# Mutating a nanobody against ADP-ribosylation/crystallin J1

The target is the bacterial protein ADP-ribosylation/crystallin J1.

Target sequence: MIAPTRLYRPVGEAELALIEAAGWRAFPPRLAEQPIFYPVLNFEYAEQIARDWNSKHEDAGVGYVVEFDLTGDPTGRWPVQIAGGRTHQELWVPAEELDAFNELIDGKIRLSATYREGRMVGKAE

Starting nanobody, numbered sequentially rather than by an antibody scheme: QVQLQESGGGLVQPGGSLRLSCAASGSTSFIMFMGWYRQAPGKQREQVATILYDGSTEYADSVKGRFTISRDNAKNTVYLQMNSLKPEDTAVYYCNARVFSKAFGPSISWGQGTQVTVSS

Backbone model:
Amino acid sequence: MIAPTRLYRPVGEAELALIEAAGWRAFPPRLAEQPIFYPVLNFEYAEQIARDWNSKHEDAGVGYVVEFDLTGDPTGRWPVQIAGGRTHQELWVPAEELDAFNELIDGKIRLSATYREGRMVGKAE
Amino acid sequence: QVQLQESGGGLVQPGGSLRLSCAASGSTSFIMFMGWYRQAPGKQREQVATILYDGSTEYADSVKGRFTISRDNAKNTVYLQMNSLKPEDTAVYYCNARVFSKAFGPSISWGQGTQVTVSS
Repeated sequence: MIAPTRLYRPVGEAELALIEAAGWRAFPPRLAEQPIFYPVLNFEYAEQIARDWNSKHEDAGVGYVVEFDLTGDPTGRWPVQIAGGRTHQELWVPAEELDAFNELIDGKIRLSATYREGRMVGKAE
Repeated sequence: QVQLQESGGGLVQPGGSLRLSCAASGSTSFIMFMGWYRQAPGKQREQVATILYDGSTEYADSVKGRFTISRDNAKNTVYLQMNSLKPEDTAVYYCNARVFSKAFGPSISWGQGTQVTVSS
């Protein structure tokens, strides 16, 4: 099946600002200590991270879920990994392959949900 | 970083039981979930059981009703109680954890694996 792939990513304040600065078209380069970029396949998984990690444990007290579509099927290059339960599906994109990943983004990265201190405070769709 | 130490594997007769342990140690990190995976010779690694930080659990269909994952928060340890063991449960069992830290961001930690053999 060659349907467009919808993916999600939990981000904090700093990464969201960099996404915005890139015109909502690309994820920022990884820091040297972060060798893998982890987009996820399930909104619920991204929500768990944004709500329970970013919004509670990062200094800004806020987490976001962004969503985006890729052209084609990225799982031939970056196979789906199940990191936990059935809804914990993610891709493991090496940092050096992020530019190629970004080139597959169809349209813009979009803000889907906002969380503060463990609570959803906004939902776009 | 979080380090995972597995124990409890071994040889058991069909119908027997084993209890696997996975102790997490390291710096102050957020562990979103921990789980058990297994890999038999010639097969892909498969999820067995997962427990989230809120206590909710998931199981592979093949082990549901026979295996129970649990957590002792005081010891930062996850257990897999394996009952009614069958020869097809023979595999190397791996513990993992989804870890977040401010210094390193998200990561996945894996244990070294422990062999479970169910002899027919």

Every structure here, and every gain, loss or tie in binding, comes from computation and has not been measured.

## F33->N

In the nanobody's CDR1, F33 rests against the target's Y45, A83, G84 and H88. With asparagine there, the variant is expected to be a much weaker binder than the starting design. It cannot be placed on the target with any confidence. A small polar amide probably leaves too much of the ring's space unfilled.

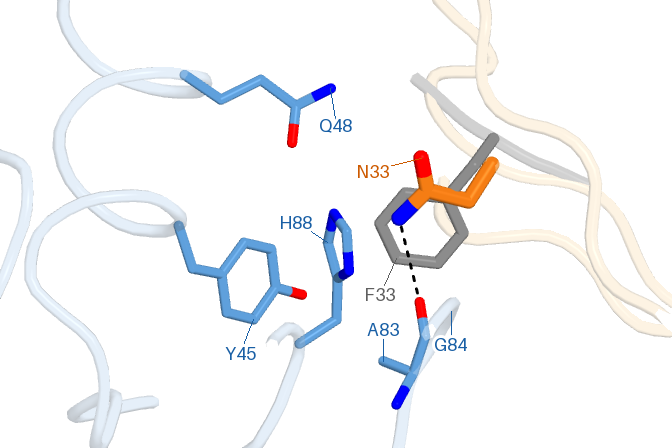
F33->N near the target's Y45, A83, G84 and H88, with the old side chain in gray, the new one in orange and target residues in blue. Dashes in these pictures mark polar contacts in a single prediction; the text counts only contacts that most of the models share.

## F104->Y

F104, in CDR3, lies against the target's E33. Adding a hydroxyl leaves predicted binding about level. Tyrosine makes the same contact and finds no new partner, so the starting design remains the incumbent, the best so far.

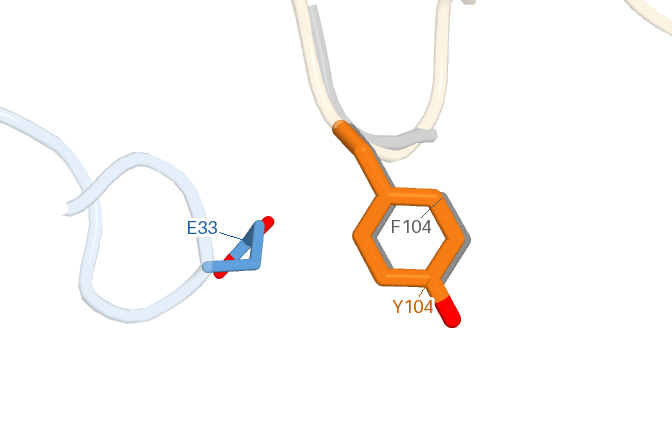
F104->Y beside the target's E33.

## Y59->T and F104->A

The backbone of CDR2's Y59 hydrogen bonds to the target's R86, while F104 leans on E33. Changing both gives a variant expected to bind about as well as the incumbent, which stays. T59 has no lasting contact, but A104 still meets E33, and its backbone bonds to the target's Q34. Neither ring seems essential, although a loss and a gain could be cancelling.

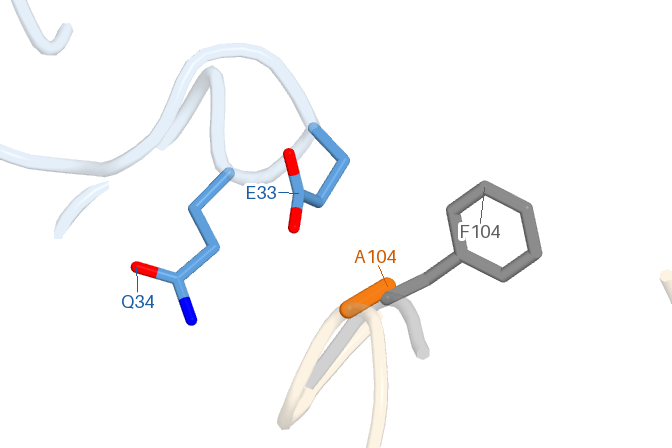
F104->A with the target's E33 and Q34.

## R98->G

R98 in CDR3 packs against the target's Y38, hydrogen bonds to Y45 and forms a salt bridge with E90. A far weaker binder is expected from the glycine variant, and no reliable bound arrangement emerges. Glycine offers neither the reach nor the charge of arginine, and it may also loosen the base of the loop.

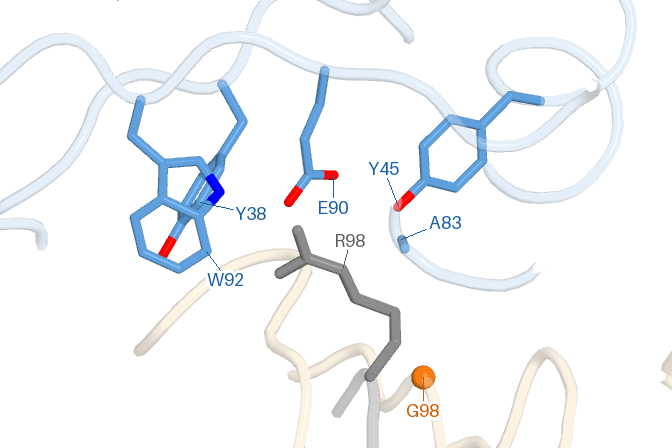
R98->G among the target's Y38, Y45, A83, E90 and W92.

## F33->M

This variant puts a flexible chain in place of the ring that touches the target's Y45, A83, G84 and H88. Predicted binding is essentially unchanged, and the incumbent stands. M33 keeps all those partners except G84, and the nanobody's neighboring M32 now reaches Y45. A nonaromatic, hydrophobic side chain can apparently do the job.

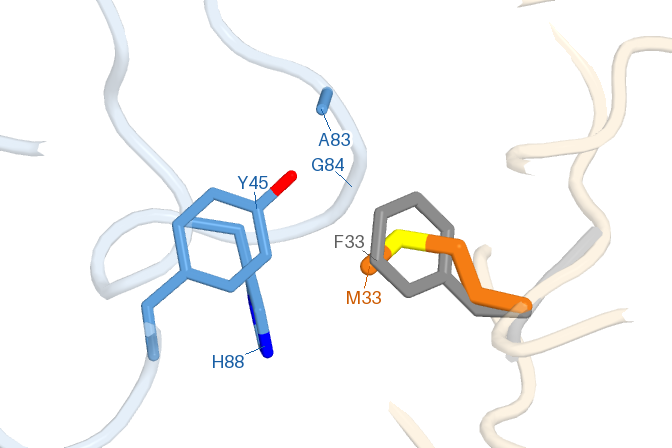
F33->M with the target's Y45, A83, G84 and H88.

## N96->Y

At the start of CDR3, N96 hydrogen bonds to the backbone of the target's A83. Tyrosine is expected to make neither a stronger nor a weaker binder, and it is not kept.

Y96 preserves the bond and adds packing on A83, while M32 picks up Y45. However, the nanobody's F33 leaves H88, and its Y37 and E58 lose bonds to the backbone of A83 and R86, respectively. The ring seems to gain contact at its neighbors' expense.

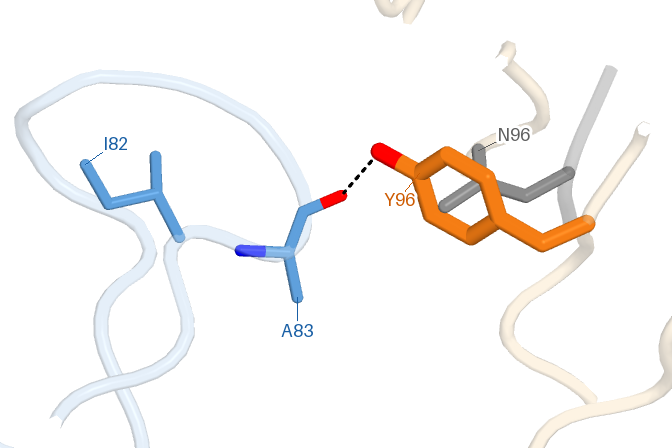
N96->Y beside the target's I82 and A83.

## A103->I and G105->L

In CDR3, A103 only grazes the target's E33, and G105 only brushes Q34. Enlarging both yields what is expected to be a weaker binder.

L105 settles against Q34, but I103 finds no stable partner. Nearby, the nanobody's K102 loses its packing on W53, its bond to the H57 backbone and its salt bridge with D59. The added bulk or the loss of a flexible glycine may reshape the loop, though neither mutation can be blamed alone.

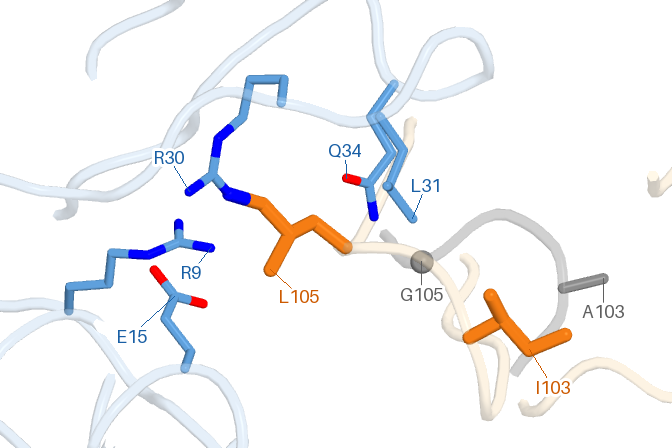
G105->L and A103->I near the target's R9, E15, R30, L31 and Q34.

## F33->L and S107->T

F33 sits among the target's Y45, A83, G84 and H88, while CDR3's S107 hardly reaches Y38. The pair brings no appreciable change in expected binding, so the incumbent stays. L33 holds on to G84 and H88, and T107 is as peripheral as serine was. Leucine looks like another adequate hydrophobic filler.

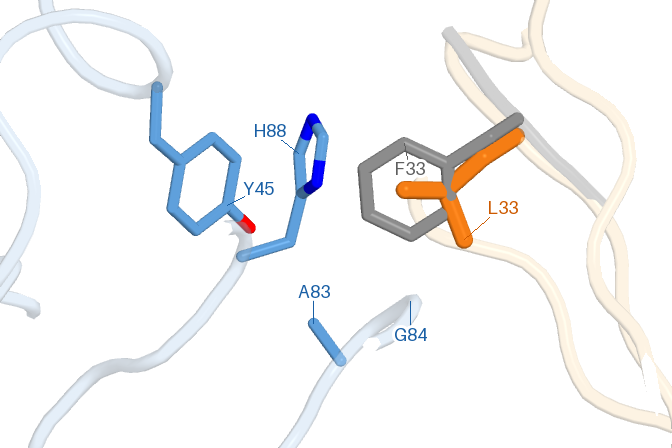
F33->L with the target's Y45, A83, G84 and H88.

## F33->Y and F100->Y

Two rings each gain a hydroxyl: F33, by the target's Y45, A83, G84 and H88, and CDR3's F100, which lies on I49 and W53. The result is expected to be a weaker binder.

Y100 keeps the same partners. Y33 packs on A83 and G84 and bonds to the A83 backbone, but gives up Y45 and H88. The nanobody's Y37 loses its own bond to A83, and M32 gains Y45. The new bond may merely replace an old one, and either hydroxyl could be costly to bury.

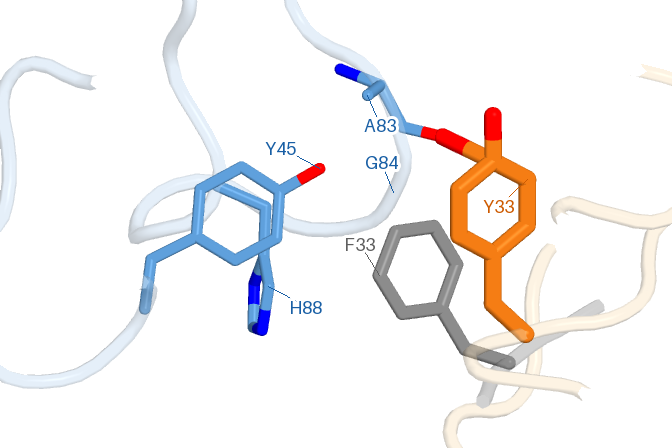
F33->Y with the target's Y45, A83, G84 and H88.

## F33->W and F100->I

Here the ring facing the target's Y45, A83, G84 and H88 grows, while the one on I49 and W53 becomes a branched chain. Again, a weaker binder is expected. W33 retains only A83, whereas I100 keeps its predecessor's partners. Tryptophan may be too bulky, but isoleucine could also cover the target's W53 less well than a flat ring.

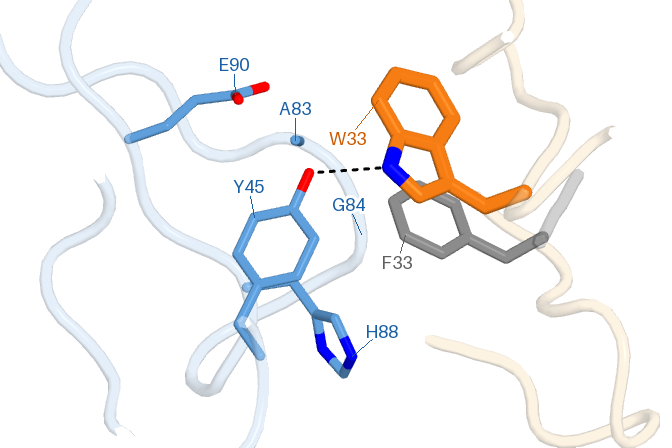
F33->W among the target's Y45, A83, G84, H88 and E90.

## M32->F and E58->W

M32 in CDR1 touches the target's Q48 and I49. E58 in CDR2 lies against G85 and hydrogen bonds to the R86 backbone. This variant is expected to be a stronger binder and becomes the incumbent.

F32 keeps Q48 and I49 and extends to Y45 and H88, both of which F33 relinquishes. W58 stays on G85 without the bond to R86. Elsewhere in the nanobody, Y53 gains Q48 and Y37 loses its bond to A83. F32 plausibly bridges the target's helix and H88 better than methionine, while glycine's exposed backbone suits a flat tryptophan. Either or both could account for the gain.

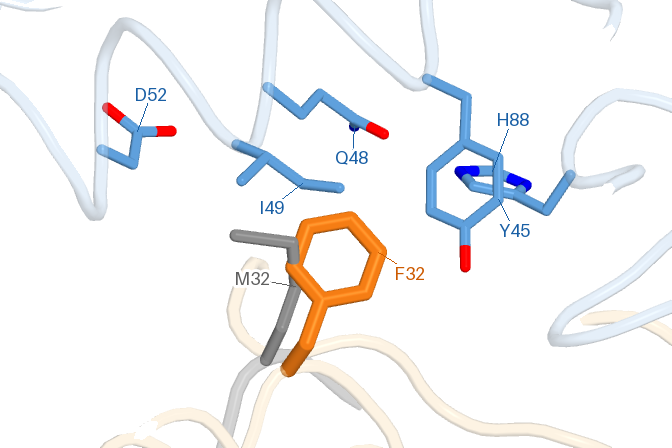
M32->F with the target's Y45, Q48, I49, D52 and H88.

## A103->K and P106->N

Back in CDR3, A103 scarcely meets the target's E33, and P106 rests on Y38. Together the mutations are expected to give a stronger binder, and both are carried forward.

K103 packs against E33 and bonds through its backbone to Q34. N106 keeps Y38, though K102 loses its bond to the H57 backbone. A positive charge may suit the acidic E33, even with no salt bridge appearing, and removing proline may let the loop adjust. Their contributions cannot be separated.

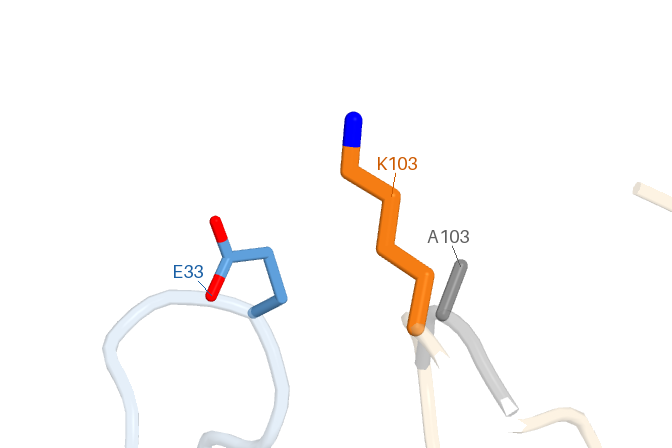
A103->K beside the target's E33.

## F33->N and S101->T

In the current incumbent, F33 touches just the target's A83 and G84, and CDR3's S101 skims W53. Predicted binding stays about the same with these mutations, and neither is kept.

N33 bonds to the A83 backbone and T101 remains marginal, while the nanobody's L52 loses G84 and K103 loses its bond to Q34. Asparagine was very damaging in the starting design. It is probably tolerated now because F32 has taken over Y45 and H88.

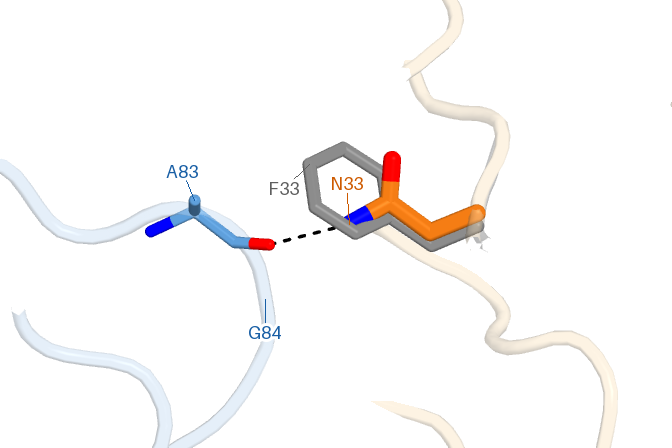
F33->N with the target's A83 and G84.

## F33->L

Leucine alone now replaces the ring lying on the target's A83 and G84. The variant is expected to be a stronger binder and takes over as the incumbent.

L33 touches only A83, and L52 loses G84, so the contacts do not explain the gain. A smaller hydrophobic residue may fit more comfortably next to F32. That would be consistent with leucine's earlier tie, when its neighbor was methionine and S107->T came with it.

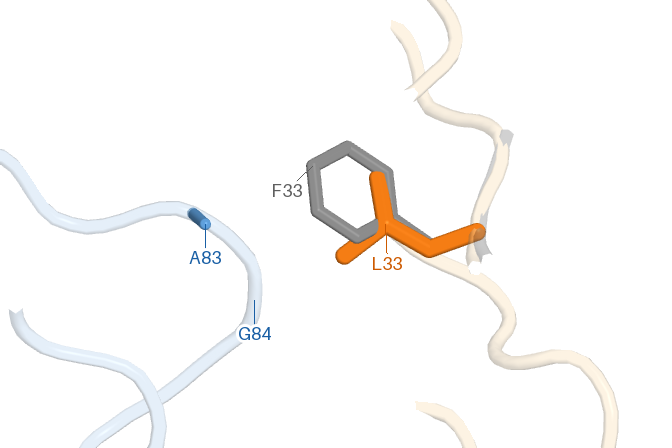
F33->L with the target's A83 and G84.

## W58->E and S101->G

W58 now covers the target's G84 and G85, while S101 makes only slight contact with W53. Restoring glutamate and introducing glycine is expected to produce a weaker binder, so the incumbent holds.

E58 touches only G85 and does not recover its original bond to R86. G101 remains at the fringe of W53. This suggests that tryptophan's broad face is useful, although a floppier CDR3 could also contribute.

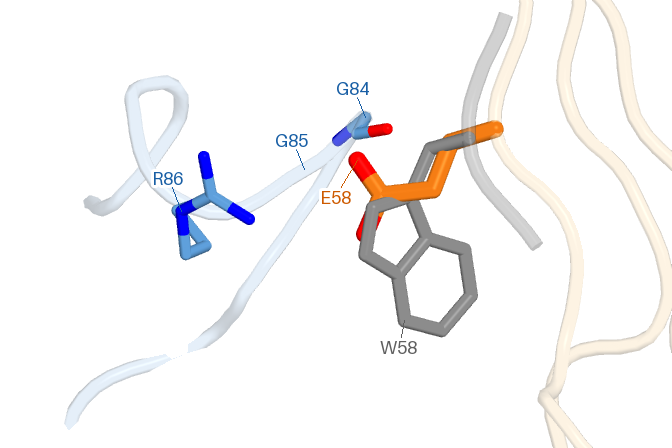
W58->E near the target's G84, G85 and R86.

## What this target wants from a binder

The best design carries M32->F, F33->L, E58->W, A103->K and P106->N. It has a confidently modelled interface and is expected to be a much stronger binder than the starting nanobody.

Final sequence: QVQLQESGGGLVQPGGSLRLSCAASGSTSFIFLMGWYRQAPGKQREQVATILYDGSTWYADSVKGRFTISRDNAKNTVYLQMNSLKPEDTAVYYCNARVFSKKFGNSISWGQGTQVTVSS

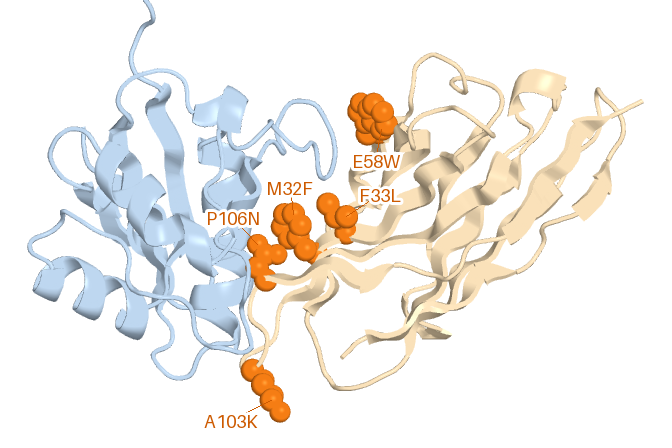
The final complex, with the target in pale blue, the nanobody in pale orange and side chains that differ from the start as orange spheres.

The predictions favor aromatic side chains against the target's helix: F32 on Y45, Q48, I49 and nearby H88, F100 on I49 and W53, and the unvaried F30 and Y53 around D52. Beside F32, they prefer a modest hydrophobic residue, leucine, at position 33 against A83. W58 appears to suit the target's G84 and G85.

In CDR3, the predictions favor keeping R98 paired with the target's E90, while K102 retains its salt bridge to D59. K103 by E33 and N106 on Y38 are favored as a pair, and position 104 looks permissive.

They argue against glycine at 98, bulky hydrophobic residues at 103 and 105 together, and the tested pairings of larger rings at 33 with replacements for F100. A small polar residue at 33 also looks risky unless a neighbor covers the target's Y45 and H88.